The target is a type II toxin-antitoxin system mRNA interferase toxin of the RelE/StbE family, from the Microgenomates group.

Target sequence: MEIEFGSKFNRKLIKIYRKNRSVGYKIDRKINILTTNPDAGALRLHKLSGEKRGYWSISIESDLRIIFCFTKAGILLTDIGSHDEVY

Starting antibody Fv, numbered sequentially along each chain: VH: QVQLVQSGAEVKKPGESLKISCKGSGYTFTSYSIGWVRQKPGKGLEWVGIIDPRDSYTRYSPSFQGLVTFSADKSSSTAYLQWSSLQASDTAIYYCARDIGVLGVADDEVWGQGTTVTVSS VL: QSVLTQPPSASGTPGQRVTISCSGGSSKIRSYLVNWYQQLPATAPKLLIYNNDYRPSGVSDRFSGSKSGTSASLAISGLQSVDEADYFCAAFDFSKRRLLFGGGTKLTVL

Co-folded model of the target and the binder:
Amino acid sequence: MEIEFGSKFNRKLIKIYRKNRSVGYKIDRKINILTTNPDAGALRLHKLSGEKRGYWSISIESDLRIIFCFTKAGILLTDIGSHDEVY
Amino acid sequence: QVQLVQSGAEVKKPGESLKISCKGSGYTFTSYSIGWVRQKPGKGLEWVGIIDPRDSYTRYSPSFQGLVTFSADKSSSTAYLQWSSLQASDTAIYYCARDIGVLGVADDEVWGQGTTVTVSS
Amino acid sequence: QSVLTQPPSASGTPGQRVTISCSGGSSKIRSYLVNWYQQLPATAPKLLIYNNDYRPSGVSDRFSGSKSGTSASLAISGLQSVDEADYFCAAFDFSKRRLLFGGGTKLTVL
Repeated sequence: MEIEFGSKFNRKLIKIYRKNRSVGYKIDRKINILTTNPDAGALRLHKLSGEKRGYWSISIESDLRIIFCFTKAGILLTDIGSHDEVY
Repeated sequence: QVQLVQSGAEVKKPGESLKISCKGSGYTFTSYSIGWVRQKPGKGLEWVGIIDPRDSYTRYSPSFQGLVTFSADKSSSTAYLQWSSLQASDTAIYYCARDIGVLGVADDEVWGQGTTVTVSS
Repeated sequence: QSVLTQPPSASGTPGQRVTISCSGGSSKIRSYLVNWYQQLPATAPKLLIYNNDYRPSGVSDRFSGSKSGTSASLAISGLQSVDEADYFCAAFDFSKRRLLFGGGTKLTVL
């Protein structure tokens, strides 16, 4: 499974990592779980609806999630942030 | 000043065990992962893996899985790389570095000076 | 097997701009997470570029990174004799959760 980082996701990831390294490590571990065991309950993987139809969400911590979609080769990480920032 | 200071050079024989150290100073040791990198004589760099000292979470490169063990001692701010049985092919310089192998977003990597390990009969 | 390919050597004269390429199998460089390292003789590597084209604090703006498709490049402008070193690219292999290094490029300043 390949992982592609969208430009918005990448910019936000760098800012998060610089502000709080511990959160950066959580993101790294959750991406690893997503690539190896996407059904893991800790991810809280769920499909989005409405304007975000075709996208999925995983939880990093309270009020922090990654938004992504599937591609032919794997997944594209499109956004990261709080509920209000990404929905 | 952030520093990683590694233990001194080692000369060993095949079959011997070895534990080398990487001591961090000038920062909160448990806030950063420590990665290990091997460089054989005249060769390039090979990532060995990482350890998070906070909870001892480890990730080994597939090439090194089962061949080495990482550990960390929070009270002494020291990470360790260990072999139970050295081979001649383990001859190399071993570096520790802060955050090497954690996504591609770390901007403040700090490298130790390296520990030369020589394994010969 | 996924391999990052760099030219084994590169050269230039003081003041020139030199580029060093890094190419992999079609999928690995697509991660957008290419780093570049400088290794001066008998020293530990030093991070020059992270996340494709970002420079850490303290790295000269003579160094720049770029990525296009499955290839990445390190450019050194205003070449100086102190730039003579080995240069390594690195990219994260998300499928195996490991960092891959290129074979390295020895830069000679003529």

The structures here are models, so every effect on binding is a prediction rather than a measurement.

## Mutant 1

Q: Is VH D107E + VL F94Y predicted to bind more strongly than the starting design?

A: Yes, stronger. In CDR-H3, VH E107 keeps the salt bridge to target R18. In CDR-L3, VL Y94 retains phenylalanine's packing on target I3, F5 and I31, reaches N32, and adds a hydrogen bond to D28. Tyrosine plausibly suits a greasy patch with a polar rim, but neither edit is tested alone. This becomes the working design.

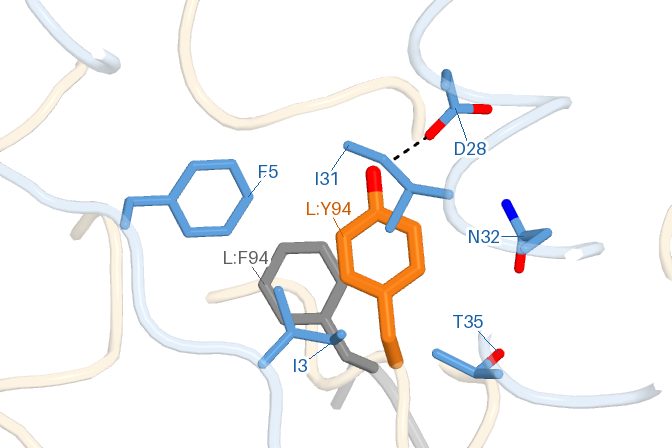
VL F94Y by target I3, F5, D28, I31 and N32, with the old side chain gray, the new orange and target residues blue. These views use one predicted model apiece and draw its polar contacts as dashes; the text goes by what most predictions agree on, which may be fewer bonds.

## Mutant 2

Q: What verdict would you give VL Y94N?

A: Neutral; predicted binding is flat. Asparagine still touches target I3 and F5 but gives up I31, N32 and D28. New contacts elsewhere, including a hydrogen bond from VH Y57 to target N32, may compensate. The working design keeps tyrosine.

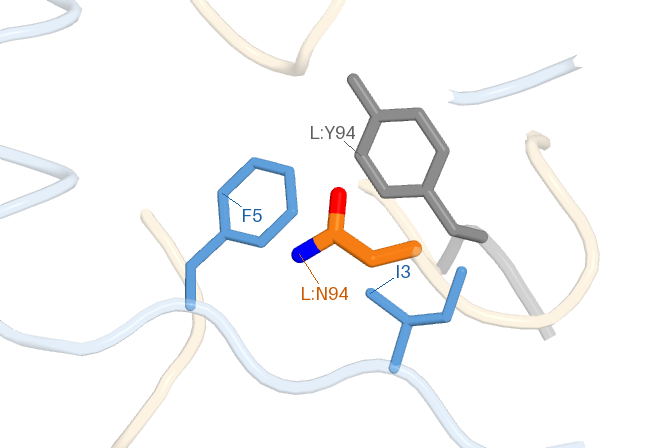
VL Y94N by target I3 and F5, with the old binder laid onto the new pose.

## Mutant 3

Q: Is predicted binding preserved, improved or reduced following VL L33N?

A: Improved. Leucine in this CDR-L1 position only rests against target F5. Asparagine, similar in size, keeps that contact and hydrogen-bonds to target N10, so its amide probably satisfies a polar neighbour that leucine cannot. The edit joins the working design.

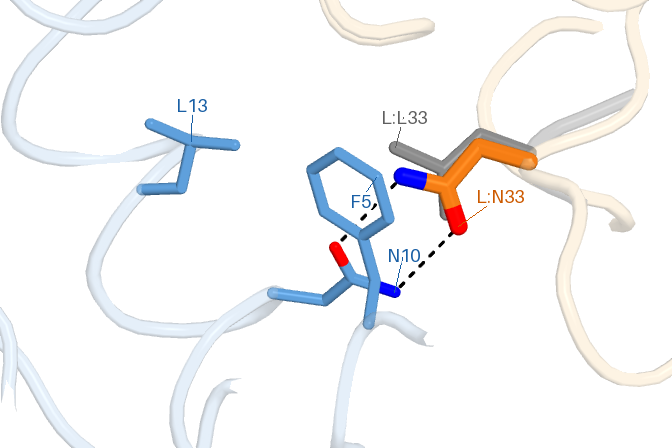
VL L33N by target F5, N10 and L13.

## Mutant 4

Q: Is VH V102L harmful or helpful?

A: Helpful, the prediction says. This CDR-H3 side chain trades contact with target Y25 for D28, while VH R59 gains packing against target N32. Leucine's longer reach may seat the loop better, though the contacts do not settle why. We carry it forward.

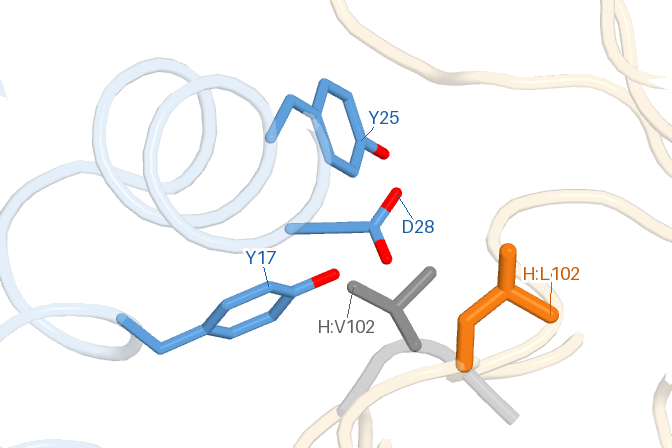
VH V102L by target Y17, Y25 and D28.

## Mutant 5

Q: Is VH D99R + VH A106V a stronger binder than the working design?

A: No, it is predicted to be far weaker. VH D99 hydrogen-bonds to target Y17 and Y25 and pairs with R21, while VH A106 lies against Y17. Neither replacement holds a steady contact. Putting a positive charge near target R21 is a likely liability, but these CDR-H3 edits come together. Both are dropped.

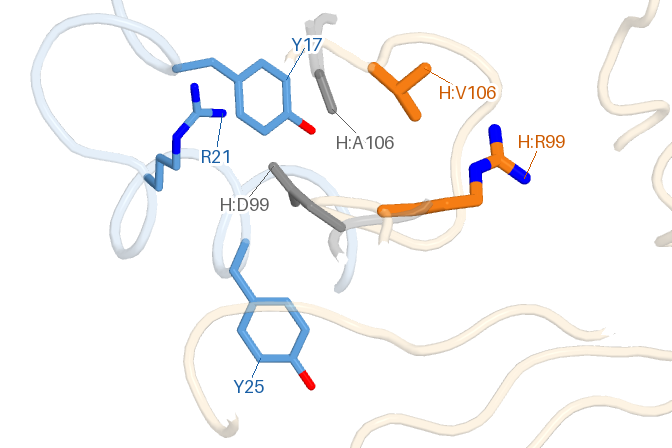
VH D99R + VH A106V by target Y17, R21 and Y25.

## Mutant 6

Q: How would you judge VL Y94S?

A: Very unfavourable; predicted binding falls sharply. Serine touches target I3 and hydrogen-bonds to its backbone, but loses F5, D28, I31 and N32. It probably covers too little of the patch, although the earlier tolerance of asparagine shows that a ring is not always needed. Tyrosine stays.

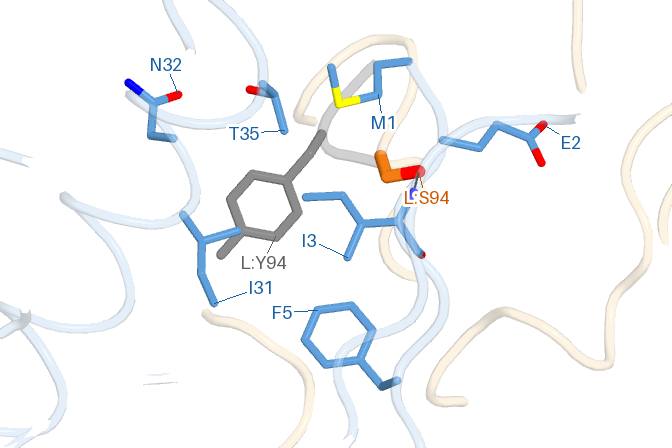
VL Y94S by target I3, F5, I31 and N32.

## Mutant 7

Q: Does VL N33G preserve, improve or reduce binding?

A: It greatly reduces it in the model. With no side chain, glycine loses both the packing on target F5 and the hydrogen bond to N10, and may also loosen the loop. We keep asparagine.

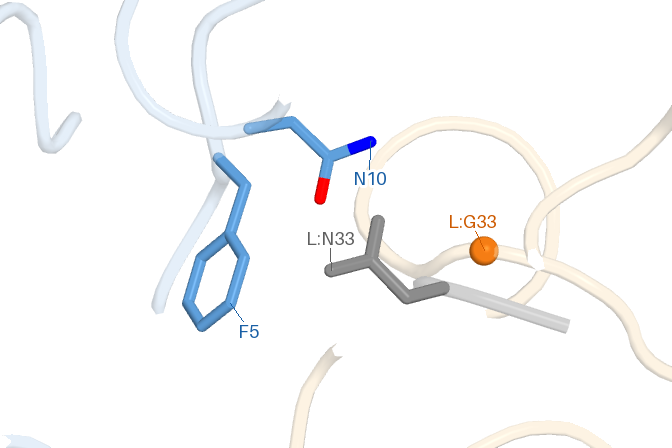
VL N33G by target F5 and N10.

## Mutant 8

Q: Does VH Y57L + VL S31A help or harm?

A: It harms predicted binding badly. In CDR-H2, leucine still lies against target R29, but offers no aromatic face to the arginine. In CDR-L1, alanine only grazes target I3 and E4, whereas serine sits against E4. Either change could be responsible, and neither is kept.

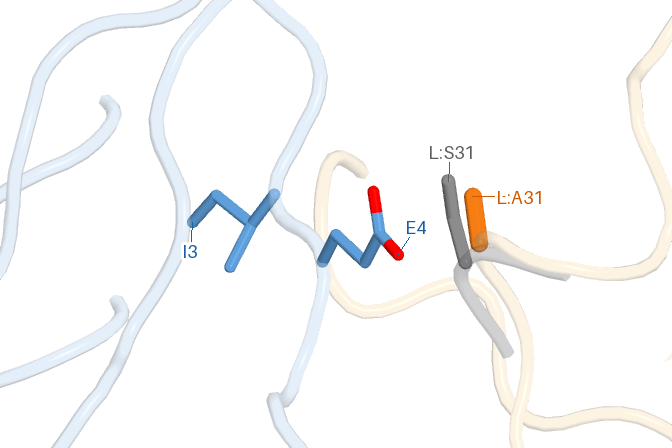
VL S31A by target I3 and E4.

## Mutant 9

Q: Does VL Y50V bind more strongly than the working design?

A: No, it is computed to be much weaker. This framework tyrosine hydrogen-bonds to target R18, whereas valine, short and without a hydroxyl, makes no lasting contact. The framework evidently contributes to this interface, and tyrosine remains.

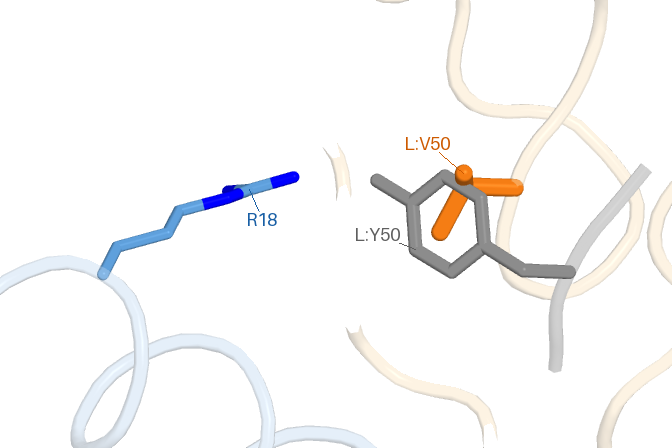
VL Y50V by target R18.

## Mutant 10

Q: What is your verdict on VH Y57S?

A: Strongly unfavourable; modelled binding drops steeply. Serine replaces the ring's packing on target R29 with a hydrogen bond. An exposed hydrogen bond competes with water, so it probably repays little of the lost surface. The edit is set aside.

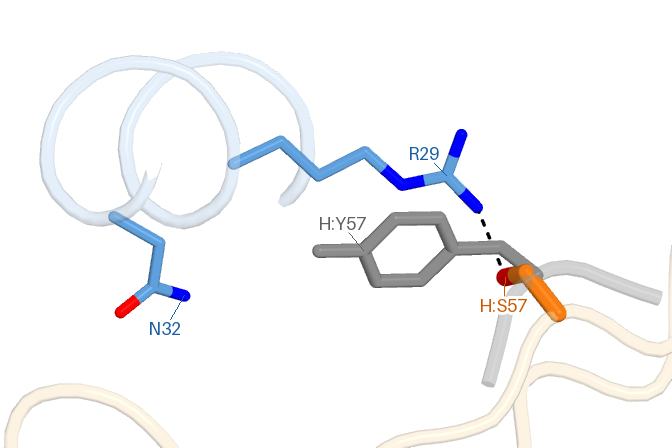
VH Y57S by target R29 and N32.

## Mutant 11

Q: Is binding preserved, improved or reduced following VH A106V?

A: Reduced, by prediction. Valine touches target Y17 as alanine does, but VH Y32 loses its hydrogen bond to target R21 and VH R59 lets go of target N32. Extra bulk may shift the fit. The loss is smaller than in mutant 5, suggesting that VH D99R adds damage there. Alanine stays.

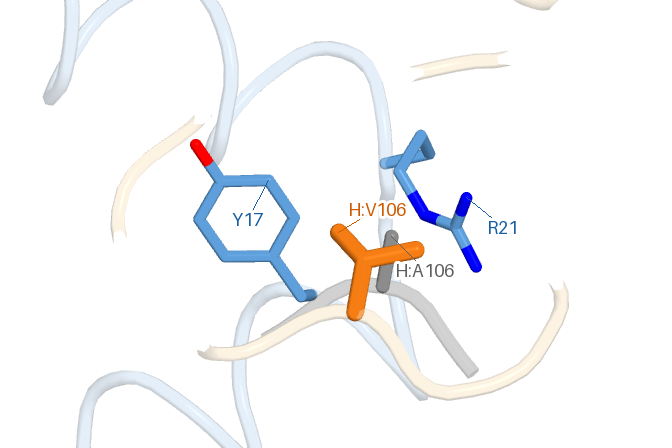
VH A106V by target Y17 and R21.

## Mutant 12

Q: Is VH Y32W harmful or helpful?

A: Neither, as modelled. In CDR-H1, tryptophan keeps the packing on target R21 but loses tyrosine's hydrogen bond, while neighbouring VH S33 gains one to target Y25. An aromatic face may be enough here. The working design is unchanged.

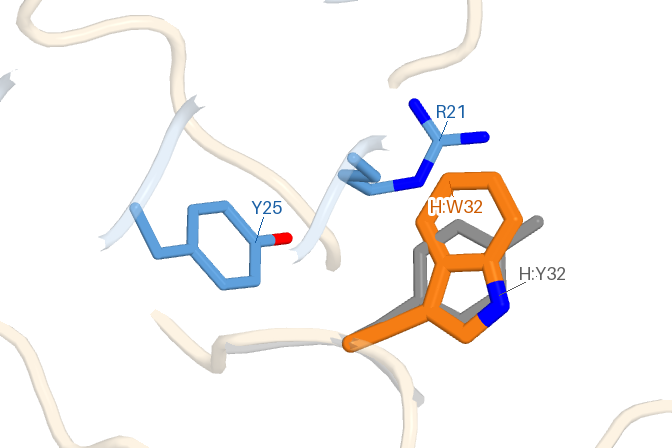
VH Y32W by target R21 and Y25.

## Mutant 13

Q: Is VH R54Q + VH Y57W stronger than the working design?

A: No, it is predicted to be weaker. Glutamine removes a positive charge near target R29 but finds no stable partner, and tryptophan packs on R29 as tyrosine does. That sounds harmless, yet VH R59 loses its hold on target N32. We cannot separate the two CDR-H2 edits, and keep neither.

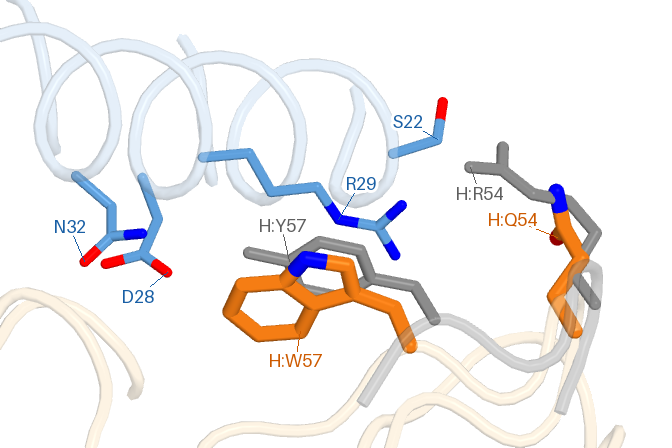
VH R54Q + VH Y57W by target S22, D28, R29 and N32.

## Mutant 14

Q: What verdict would you give VL S95K?

A: Neutral; computed binding is about level. Serine in CDR-L3 just brushes target M1 and E2. Lysine lies against M1 but forms no salt bridge with E2, and contact with a probably mobile chain end seems to be worth little. Serine stays.

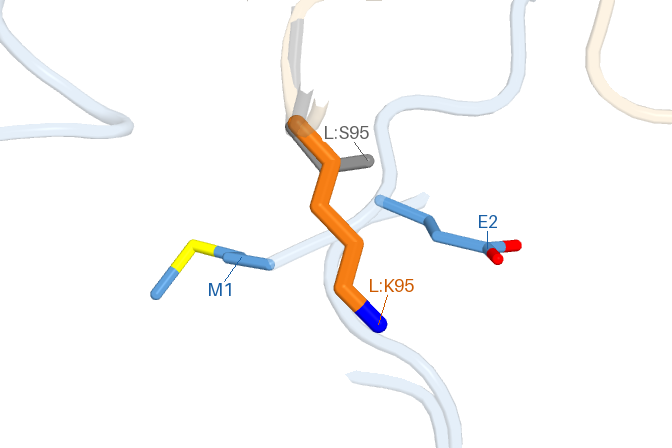
VL S95K by target M1 and E2.

## Mutant 15

Q: Does VH S31T + VH A106L preserve, improve or reduce binding?

A: Predicted binding is sharply reduced. In CDR-H1, serine scarcely reaches target R21 and Y25, while threonine gains a backbone hydrogen bond to Y25. Leucine keeps alanine's contact with target Y17. Crowding at VH 106 would fit the valine result, but the threonine's share is unknown. Both edits are discarded.

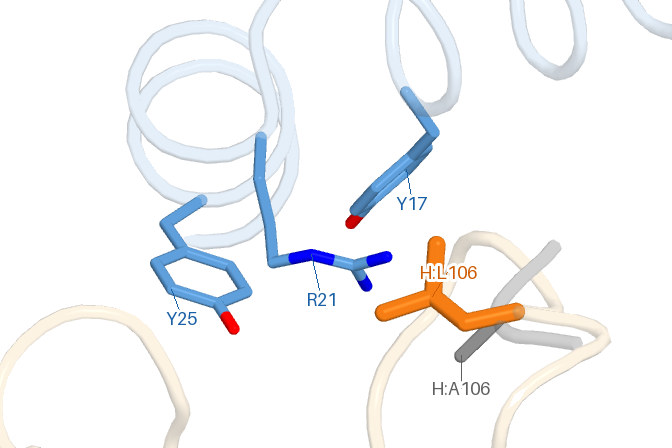
VH A106L by target Y17, R21 and Y25.

## Mutant 16

Q: Is VL Y94T harmful or helpful?

A: Very harmful, the model suggests. Threonine touches only target F5, losing I3, D28, I31 and N32. Like serine, it may cover too little, though the contacts do not fully explain why asparagine escapes this penalty in an earlier background. Tyrosine is retained.

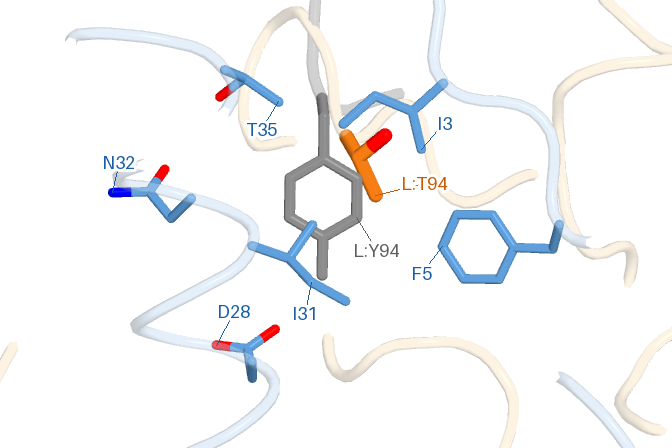
VL Y94T by target I3, F5, D28, I31 and N32.

## Mutant 17

Q: Is VH D55E a stronger binder than the working design?

A: No, the prediction is weaker. Both acids form a salt bridge from CDR-H2 to target R29, and the only contact lost is between VL S31 and target E4. That leaves the drop largely unexplained, though a longer side chain can cost more to immobilise. Aspartate stays.

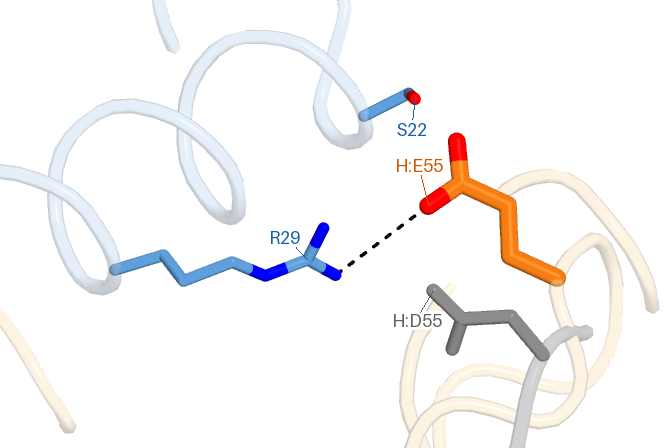
VH D55E by target S22 and R29.

## What this target wants

The best design is mutant 4, carrying VH V102L + VH D107E + VL L33N + VL F94Y. It is predicted to bind far better than the start, with a confidently modelled interface.

Final sequence: VH: QVQLVQSGAEVKKPGESLKISCKGSGYTFTSYSIGWVRQKPGKGLEWVGIIDPRDSYTRYSPSFQGLVTFSADKSSSTAYLQWSSLQASDTAIYYCARDIGLLGVAEDEVWGQGTTVTVSS VL: QSVLTQPPSASGTPGQRVTISCSGGSSKIRSYNVNWYQQLPATAPKLLIYNNDYRPSGVSDRFSGSKSGTSASLAISGLQSVDEADYFCAAFDYSKRRLLFGGGTKLTVL

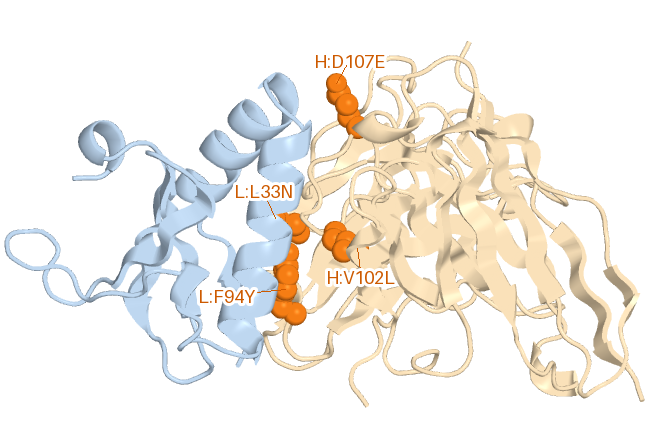
The final complex, with the target pale blue, the binder pale orange and side chains that differ from the start as orange spheres.

The predictions favour a mix of packing and polar contacts against a largely helical surface. VL 94 is well served by a tyrosine that spans target I3, F5 and I31 and hydrogen-bonds to D28. VL 33 favours asparagine, which reaches both target F5 and N10. In CDR-H3, leucine is preferred to valine at VH 102, while hydrophobic VH L103 and VH V105 cover the area around target L13. VH 106 does best small, beside target Y17.

The target's arginines favour acids and aromatic rings. Target R21 takes VH D99 and a tyrosine or tryptophan at VH 32. Target R29 takes VH D52, VH D55 and VH Y57, and target R18 takes the hydroxyl of VL Y50. The VH E107 salt bridge is absent from the final model, so its value is uncertain. Opposite target D28, the binder supplies the positive charge through VH R59.

The predictions argue against serine or threonine at VL 94, glycine at VL 33, valine at VL 50, serine at VH 57, glutamate at VH 55, added bulk at VH 106 and, probably, a charge reversal at VH 99.